# Fitting a helical minibinder to a DM2 domain-containing protein

How can a small helical protein cover oily side chains without stranding the charged and polar groups beside them? That is the problem posed by this site on a DM2 domain-containing protein from a viral metagenome, where aromatic and aliphatic residues lie among lysines, arginines and amides.

The target sequence, possibly one domain of the protein: MSTKMEQANGENTENLVEQFSTILTTLTAFRTQITTLQNQVKVLEKNVKKQMKTYEKEAKKNKNKGNRKASGFAVGGPVSKELCNFMGKPTDSKLARTEVTQYLIQYIKDNNLQWAENRKIIKPDSKLKKLLKPAKNEDVTYFNLQKLMNKHFIKNTKSVSAQQQ

The starting binder, with three helices and 73 residues: MSEEEIKELLFKEFKKEAKKFFKEPMGDDPEEDFEEMIENFKEWYEEYEEDEAESALEDLMIQMKMMLLFMLQ

This is the structural model for those sequences.
């Protein structure tokens, strides 16, 4: 057996072993990158939840701030019977726009009504659809919820501006 | 400056601050979504008096931030 043949075979075998080792090292690096990304997502989720709690606290603080003139968003006003029933409140309840919006957001979360393919789109259940009554070709989104809810907030001042007759 | 001019200046400042939250990826068309939200907010805002304006805009900002953060969960 010649040394030249063993040296050539050993070099080919070593090259194959090196190729396998490179693949394993690459897979290990990819696994480490996935773990790093997973941790980054967890940190982002935690920060988003913390920010959410801070904004919820600010919304409640605004609602309870008695020393400034409260807006119609923070002060309860007359609302439709349908909205009271949806929220499980007495039909003569006075509700602020901010507390109604917060209830709707929680309802959407609790019933998993976000569309998985586009998280801004809401797929209302039958109960929410009866409340919102979107037009036939109108999507419900986080950005038009307040427009769709507008009919449930009773406003006398808006009708007065049209009191030409 | 009239009360209506003060309300418009305040809303213009609000819109400028609110737009900062739509700079990151918020979906397929964040500019269109932002303008739709702003148009809806402006309809509500215009129904309130000048002495309610700052309160209303504070509440709108908080409400917008909650909705955006929840949407991203």
């Amino acid at each position: 057996m010649s040394t030249k043949m063993e040296q050539a075979n050993g070099e080919n075998t070593e090259n194959l072993v090196e190729q396998f080792s490179t693949i394993l090292t690459t897979l290990t690096a990819f696994r480490t990158q996935i773990t790093t990304l997973q941790n980054q997502v967890k940190v982002l989720e935690k920060n988003v939840k913390k920010q959410m709690k801070t904004y919820e606290k600010e919304a409640k603080k605004n609602k309870n701030k008695g020393n400034r003139k409260a807006s119609g968003f923070a002060v309860g006003g007359p609302v439709s019977k349908e909205l009271c029933n949806f929220m499980g409140k007495p039909t003569d309840s006075k509700l602020a726009r901010t507390e109604v919006t917060q209830y709707l957001i929680q309802y959407i979360k609790d019933n998993n009504l976000q569309w998985a393919e586009n998280r801004k789109i809401i797929k209302p259940d039958s109960k929410l659809k009866k409340l919102l009554k979107p037009a036939k070709n109108e999507d419900v989104t986080y950005f038009n919820l307040q427009k769709l809810m507008n009919k449930h907030f009773i406003k006398n001042t808006k009708s007065v501006s049209a009191q030409q007759q | 400056m009239s009360e209506e001019e003060i309300k418009e200046l305040l809303f213009k400042e609000f819109k400028k601050e609110a737009k900062k939250f739509f700079k990151e990826p918020m979906g397929d068309d964040p500019e269109e979504d932002f303008e739709e939200m702003i148009e809806n907010f402006k309809e509500w805002y215009e129904e309130y008096e000048e002495d309610e304006a700052e309160s209303a805009l504070e509440d709108l900002m908080i409400q917008m931030k909650m909705m955006l953060l929840f949407m991203l969960q």

All structures and changes in binding described here are computed, and none is measured. Each variant is made from the running best and compared with it.

## Variant 1

What does N40G do to binding?

Prediction: It strengthens binding. In binder helix 2, Asn40 hydrogen-bonds to the backbone of target Phe143, whereas glycine only grazes target Lys147 and Asn150. The pose shifts, giving binder Met37 a backbone-to-backbone hydrogen bond with Phe143 and binder Glu39 a salt bridge to Lys147, although binder Glu36 nears the like-charged target Glu138. Removing the side chain probably allows a closer approach. N40G is kept.

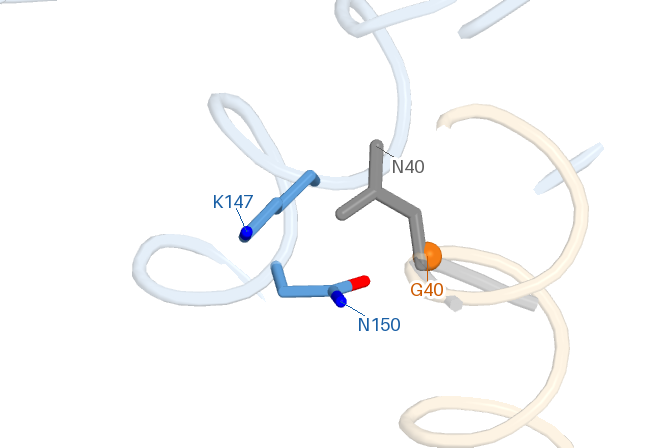
N40G near target Lys147 and Asn150, with the old side chain gray, the new one orange and target residues blue. In every panel, a dashed line is a polar contact in that particular model; the text follows the consensus of the predictions, so the two can differ.

## Variant 2

In which direction does E54P+S55K+M71I push binding?

Prediction: Sharply downward. No reliable bound arrangement emerges from these helix 3 replacements. Beforehand, binder Glu54 has no lasting contact and Ser55 rests on target Ser71. Binder Met71 lies against target Lys120, Tyr142 and Phe143, its backbone hydrogen-bonding to Gln114 and Arg119. Proline could disrupt the helix, or branched isoleucine could fit poorly, but the causes cannot be separated. The running best stands.

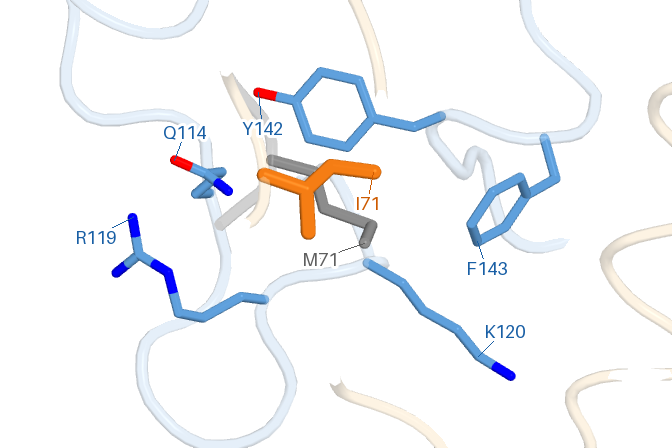
M71I beside target Gln114, Arg119, Lys120, Tyr142 and Phe143.

## Variant 3

Is the binder worse after I62L+F70A than the running best?

Prediction: No, it binds better. In helix 3, position 62 loses its contacts with target Val48 and Phe73, while position 70 trades target Ile105 for Tyr142. In the shifted pose, binder Glu52 meets target Lys69 and binder Asp59 hydrogen-bonds to target Ser71. Less bulk may let the helix settle, though neither replacement earns sole credit. Both carry forward.

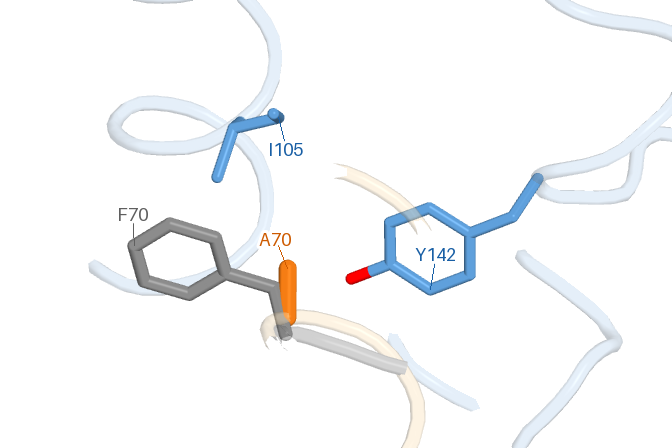
F70A with target Ile105 and Tyr142.

## Variant 4

What does F22V+G40E do to binding?

Prediction: It weakens binding greatly. Binder Phe22, in helix 1, normally touches target Phe143, and the backbone of binder Gly40 hydrogen-bonds to target Asn150. The variant has no dependable pose. Valine may be too short, or glutamate may crowd a close approach. Both are discarded.

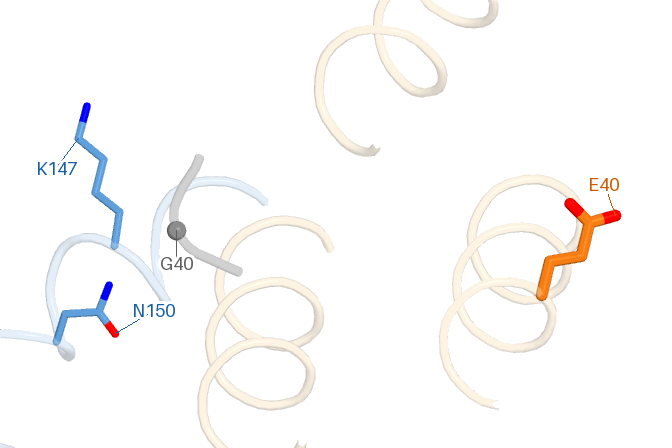
G40E near target Lys147 and Asn150.

## Variant 5

In which direction does D33V+F41Q push binding?

Prediction: Downward. In helix 2, Val33 still touches target Phe143 but loses aspartate's salt bridge to target Lys120. Binder Gln41 keeps phenylalanine's contact with target Gln146 and adds a hydrogen bond. However, the pose moves, and binder Glu43 and Trp44 lose hydrogen bonds to target Asn150. The new bond apparently cannot offset the losses, and the pair is dropped.

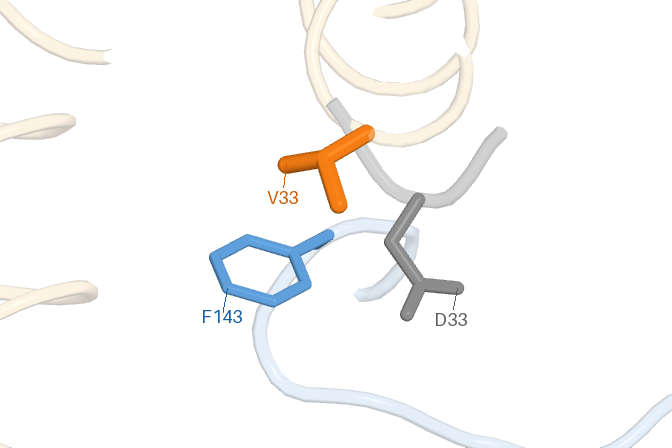
D33V beside target Phe143.

## Variant 6

Does Q63I leave the binder worse than the running best?

Prediction: No, it binds better. Binder Gln63, midway along helix 3, hydrogen-bonds to target Thr101 and Gln146. Isoleucine instead nestles against both, plus target Arg97 and Thr98. Even polar residues offer carbon surfaces, and covering them seems to outweigh the lost bonds. The pose shifts and binder Trp44 loses contact with Gln146 and Asn150, but Q63I joins the running best.

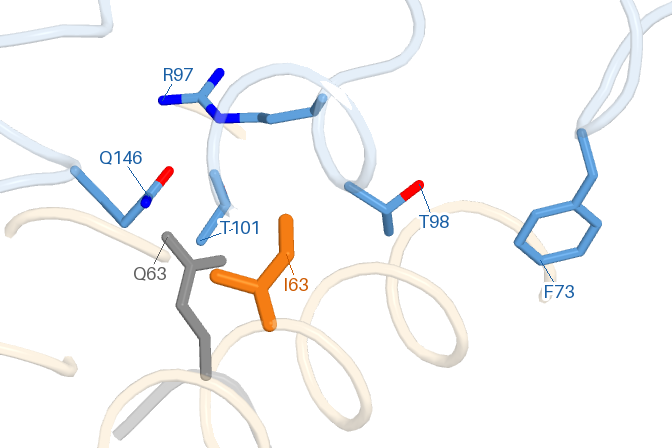
Q63I among target Phe73, Arg97, Thr98, Thr101 and Gln146.

## Variant 7

What does I6Y do to binding?

Prediction: Nothing notable; binding holds steady. The pose moves, but neither side chain at this helix 1 position maintains contact with the target. Ile6 stays.

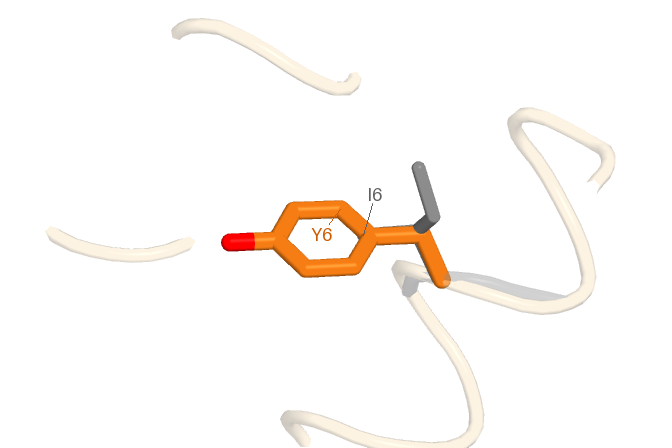
I6Y, with no target residue close enough to show.

## Variant 8

In which direction does E50Q push binding?

Prediction: Nowhere; it stays put. Position 50 of helix 3 has no persistent target partner, charged or neutral. A shifted pose pairs binder Glu47 with target Arg97 in a salt bridge, without evident benefit. The replacement is not retained.

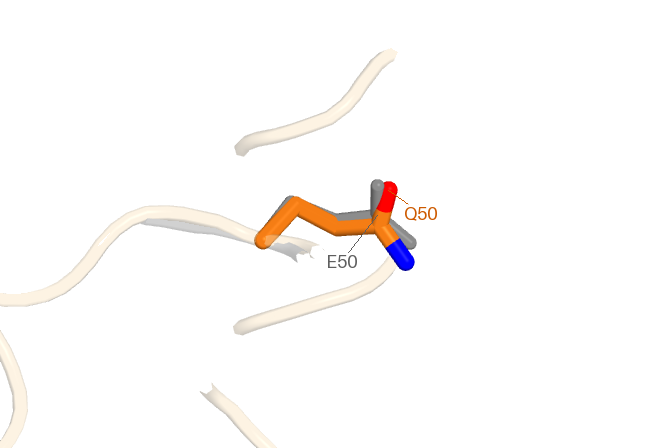
E50Q, with no target residue near enough to draw.

## Variant 9

Is the binder worse after F22I+I63Q?

Prediction: Yes, it binds far worse. Binder Ile22 scarcely reaches target Phe143, and Gln63 retains only target Thr101 from isoleucine's partners. In the altered pose, binder Met66 leaves Thr101, although binder Trp44 and Leu60 gain target Phe73. Undoing Q63I probably hurts, and losing the aromatic ring at 22 may compound it. Neither is kept.

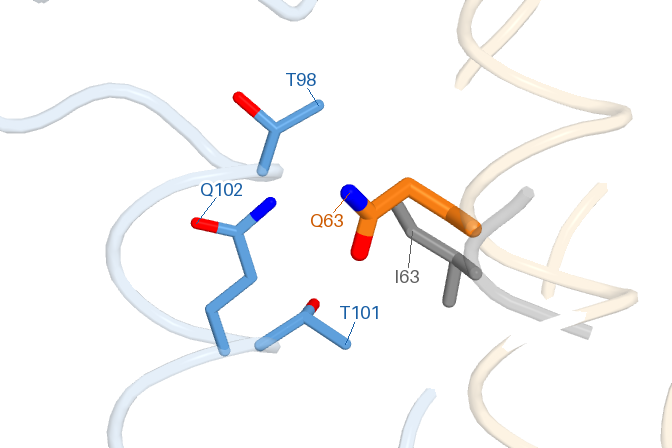
I63Q near target Thr98, Thr101 and Gln102.

## Variant 10

What does I6N+E54D+A70E do to binding?

Prediction: It weakens binding severely. Binder positions 6 and 54 remain without steady contacts. Glu70 keeps alanine's contacts with target Ile105 and Tyr142 and gains a salt bridge to Lys109. Yet the pose shifts, separating binder Ile63 from target Arg97 and Gln146, and binder Asp33 from target Lys120. Glutamate may displace the helix, or the other replacements may destabilize the fold. All are set aside.

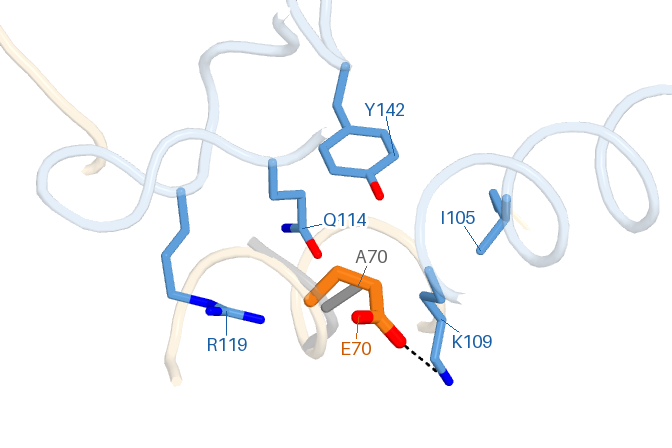
A70E among target Ile105, Lys109, Gln114, Arg119 and Tyr142.

## Variant 11

In which direction does E50V push binding?

Prediction: Upward. Like glutamate, Val50 has no steady target contact. Farther along helix 3, however, Leu62 gains target Val48 and Gln51, and Lys65 gains target Leu44. The effect appears indirect, and charge removal alone cannot explain it, since E50Q makes no appreciable difference. E50V is adopted.

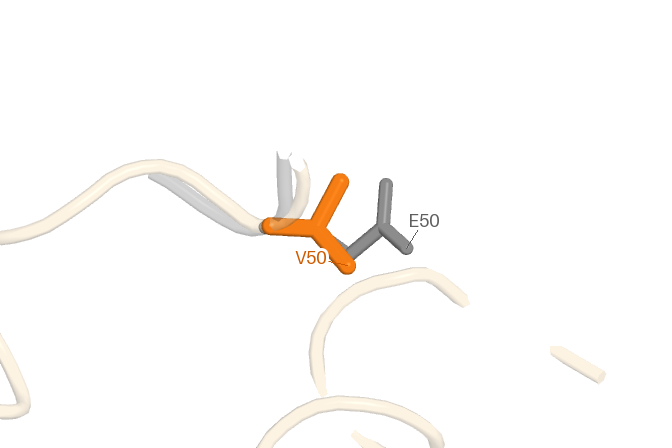
E50V, with no target residue within drawing range.

## Variant 12

Does W44S+E47D+M67L make the binder worse than the running best?

Prediction: No, it binds better. In helix 2, Trp44 lies against target Arg97 and Phe153, while serine only brushes the surface. Binder Asp47 still touches target Lys155 but lacks glutamate's salt bridge. In helix 3, position 67 moves from target Tyr142 and Gln146 to Thr101 and Ile105, plausible partners for leucine. Binder Tyr48 also gains target Phe73, and binder Leu69 gains target Val41. Better nonpolar packing may explain the result, with credit belonging to the set. All three carry forward.

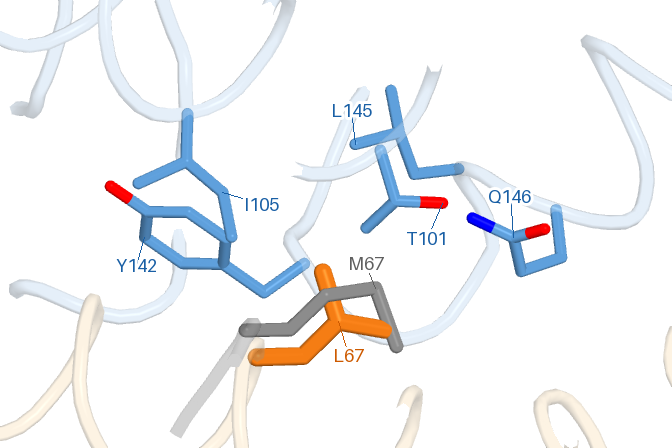
M67L among target Thr101, Ile105, Tyr142, Leu145 and Gln146.

## Variant 13

What does F41L do to binding?

Prediction: Very little. Leucine preserves this helix 2 contact with target Gln146, which binder Leu67 now also touches. An aromatic ring seems unnecessary here, but Phe41 stays.

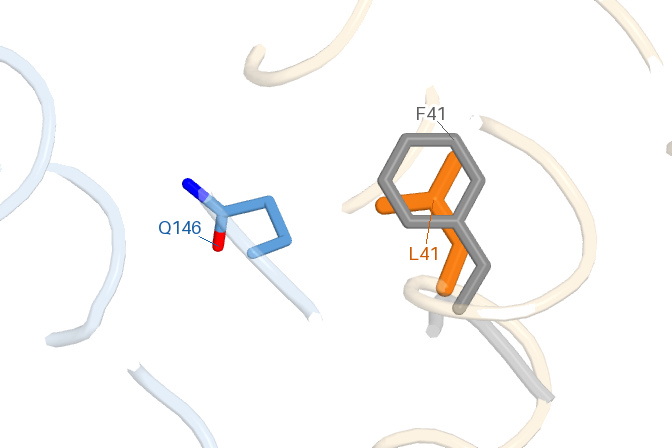
F41L beside target Gln146.

## Variant 14

In which direction does Q73N push binding?

Prediction: Neither way. The backbone of the binder's terminal Gln73 hydrogen-bonds to target Arg119, whereas asparagine merely skims target Val41, Lys109 and Arg119. A bond at a possibly mobile chain end may be worth little. Gln73 remains.

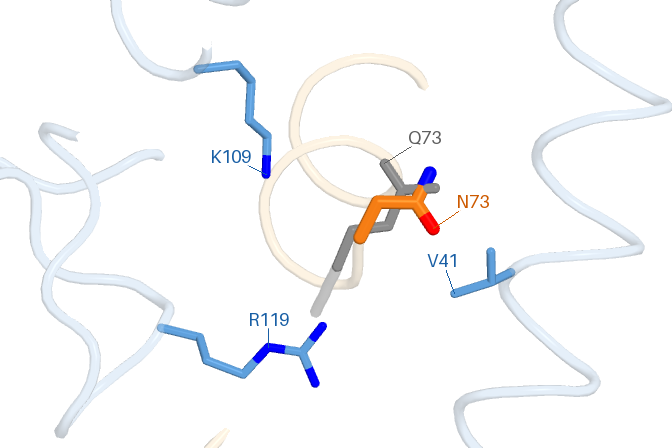
Q73N near target Val41, Lys109 and Arg119.

## Variant 15

Is the binder worse after E52M+L60R?

Prediction: Yes, it binds much worse. In helix 3 of the running best, Glu52 contacts target Ser71 and Leu60 contacts target Phe73. The variant yields no trustworthy pose. Burying arginine's charge could be costly, but methionine's role is unresolved. Both are discarded.

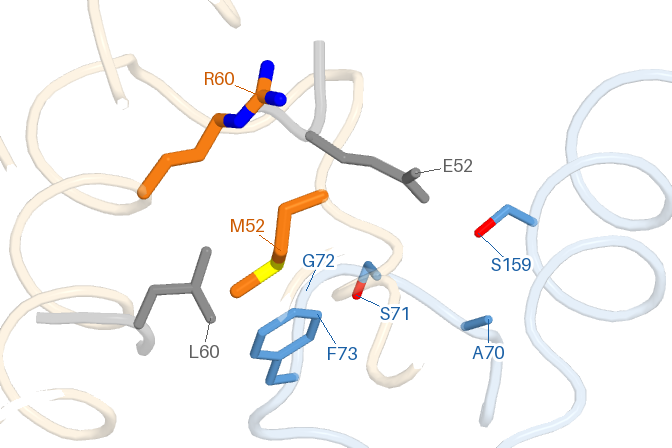
E52M+L60R near target Ala70, Ser71, Gly72, Phe73 and Ser159.

## Variant 16

What does F41R do to binding?

Prediction: It weakens binding sharply. Arginine hardly touches target Gln146, phenylalanine's partner. As the pose shifts, binder Leu62, Met66 and Leu68 lose target Gln51, Val48 and Phe143, respectively. Since leucine is tolerated, position 41 probably needs nonpolar bulk, perhaps also to support the binder's fold. Phe41 stays.

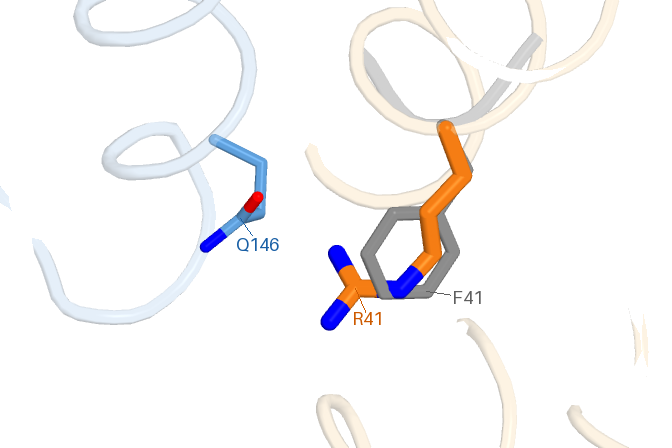
F41R beside target Gln146.

## Variant 17

In which direction does D47N push binding?

Prediction: Nowhere in particular. Asparagine keeps this helix 2 contact with target Lys155, suggesting that the negative charge is dispensable. Binder Tyr48 loses target Phe73, and binder Leu62 and Met66 lose target Val48, without apparent cost. Asp47 is retained.

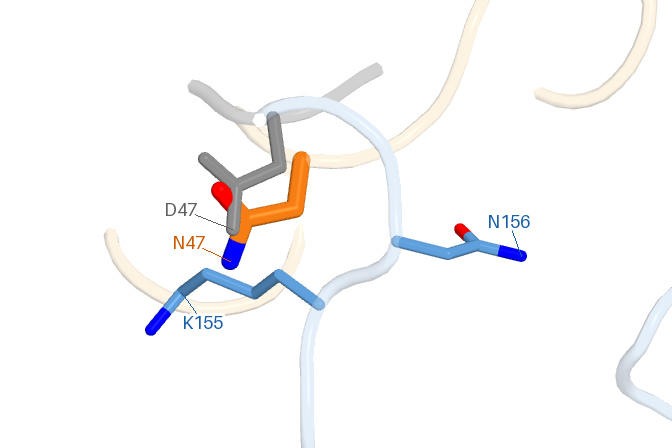
D47N near target Lys155 and Asn156.

## Variant 18

Does L60I leave the binder worse than the running best?

Prediction: No, it binds about the same. Isoleucine loses leucine's contact with target Phe73, while binder Asp47 gains a salt bridge to target Lys155 and binder Phe21 and Ile63 add contacts. These may compensate, or the lost contact may matter little. Leu60 stays.

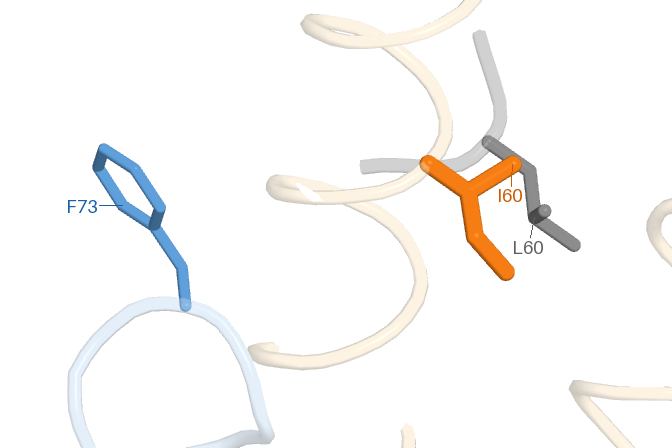
L60I beside target Phe73.

## Variant 19

What does E13I+E58A do to binding?

Prediction: Nothing notable. Neither position, in helices 1 and 3 respectively, has a steady target contact before or after. The pose moves and binder Leu62, Met66 and Leu69 each lose a contact, so contacts alone do not explain the unchanged outcome. Neither replacement is kept.

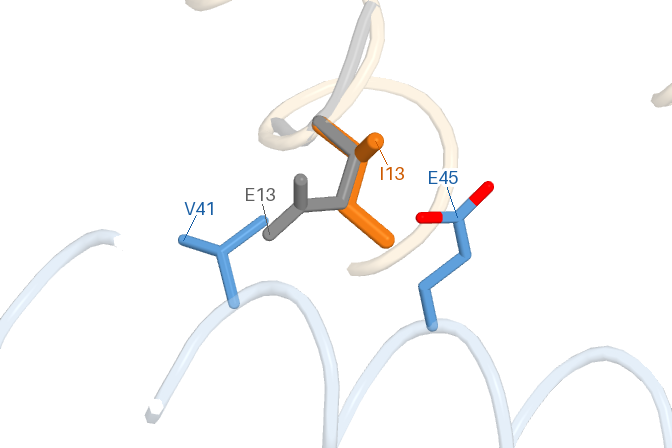
E13I near target Val41 and Glu45.

## What this target wants from a binder

The overall best is variant 12, carrying N40G+W44S+E47D+E50V+I62L+Q63I+M67L+F70A. It has a confidently modelled interface and is predicted to bind far better than the start.

Its sequence: MSEEEIKELLFKEFKKEAKKFFKEPMGDDPEEDFEEMIEGFKESYEDYEVDEAESALEDLMLIMKMLLLAMLQ

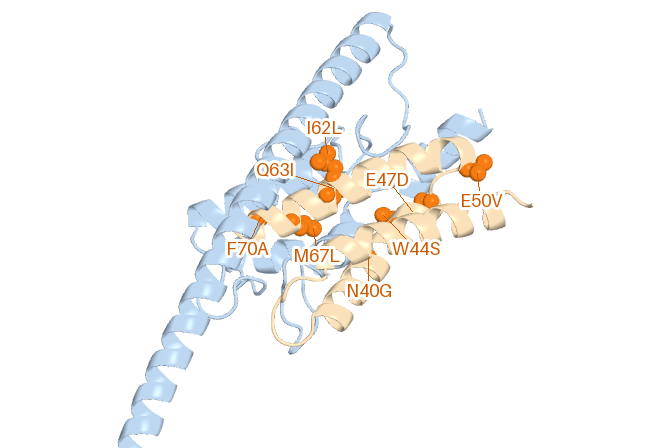
The final complex, with the target pale blue, the binder pale orange and side chains that differ from the start as orange spheres.

The predictions favor a largely nonpolar face on binder helix 3. Ile63 covers target Phe73, Arg97, Thr98 and Gln146, while binder Met66 and Leu67 cover target Thr101 and Ile105. Binder Leu62 and Leu69 meet the target helix bearing Val41, Leu44 and Val48. Binder Phe22, Met37, Leu68 and Met71 gather around target Phe143, with a salt bridge from binder Asp33 to target Lys120 alongside.

They also favor glycine at binder position 40, phenylalanine or leucine at 41, and valine at 50, which seems to act indirectly. Small residues at 44 and 70 are supported only as parts of combinations. Position 47 accepts aspartate or asparagine.

The clearest thing to avoid is arginine at binder position 41. Proline at 54, arginine at 60, glutamate at 40 or 70, and smaller side chains at 22 are suspect, though each appears only alongside other replacements. Overall, the predictions favor a close fit and nonpolar packing over an extra hydrogen bond or salt bridge that comes with a disturbed pose.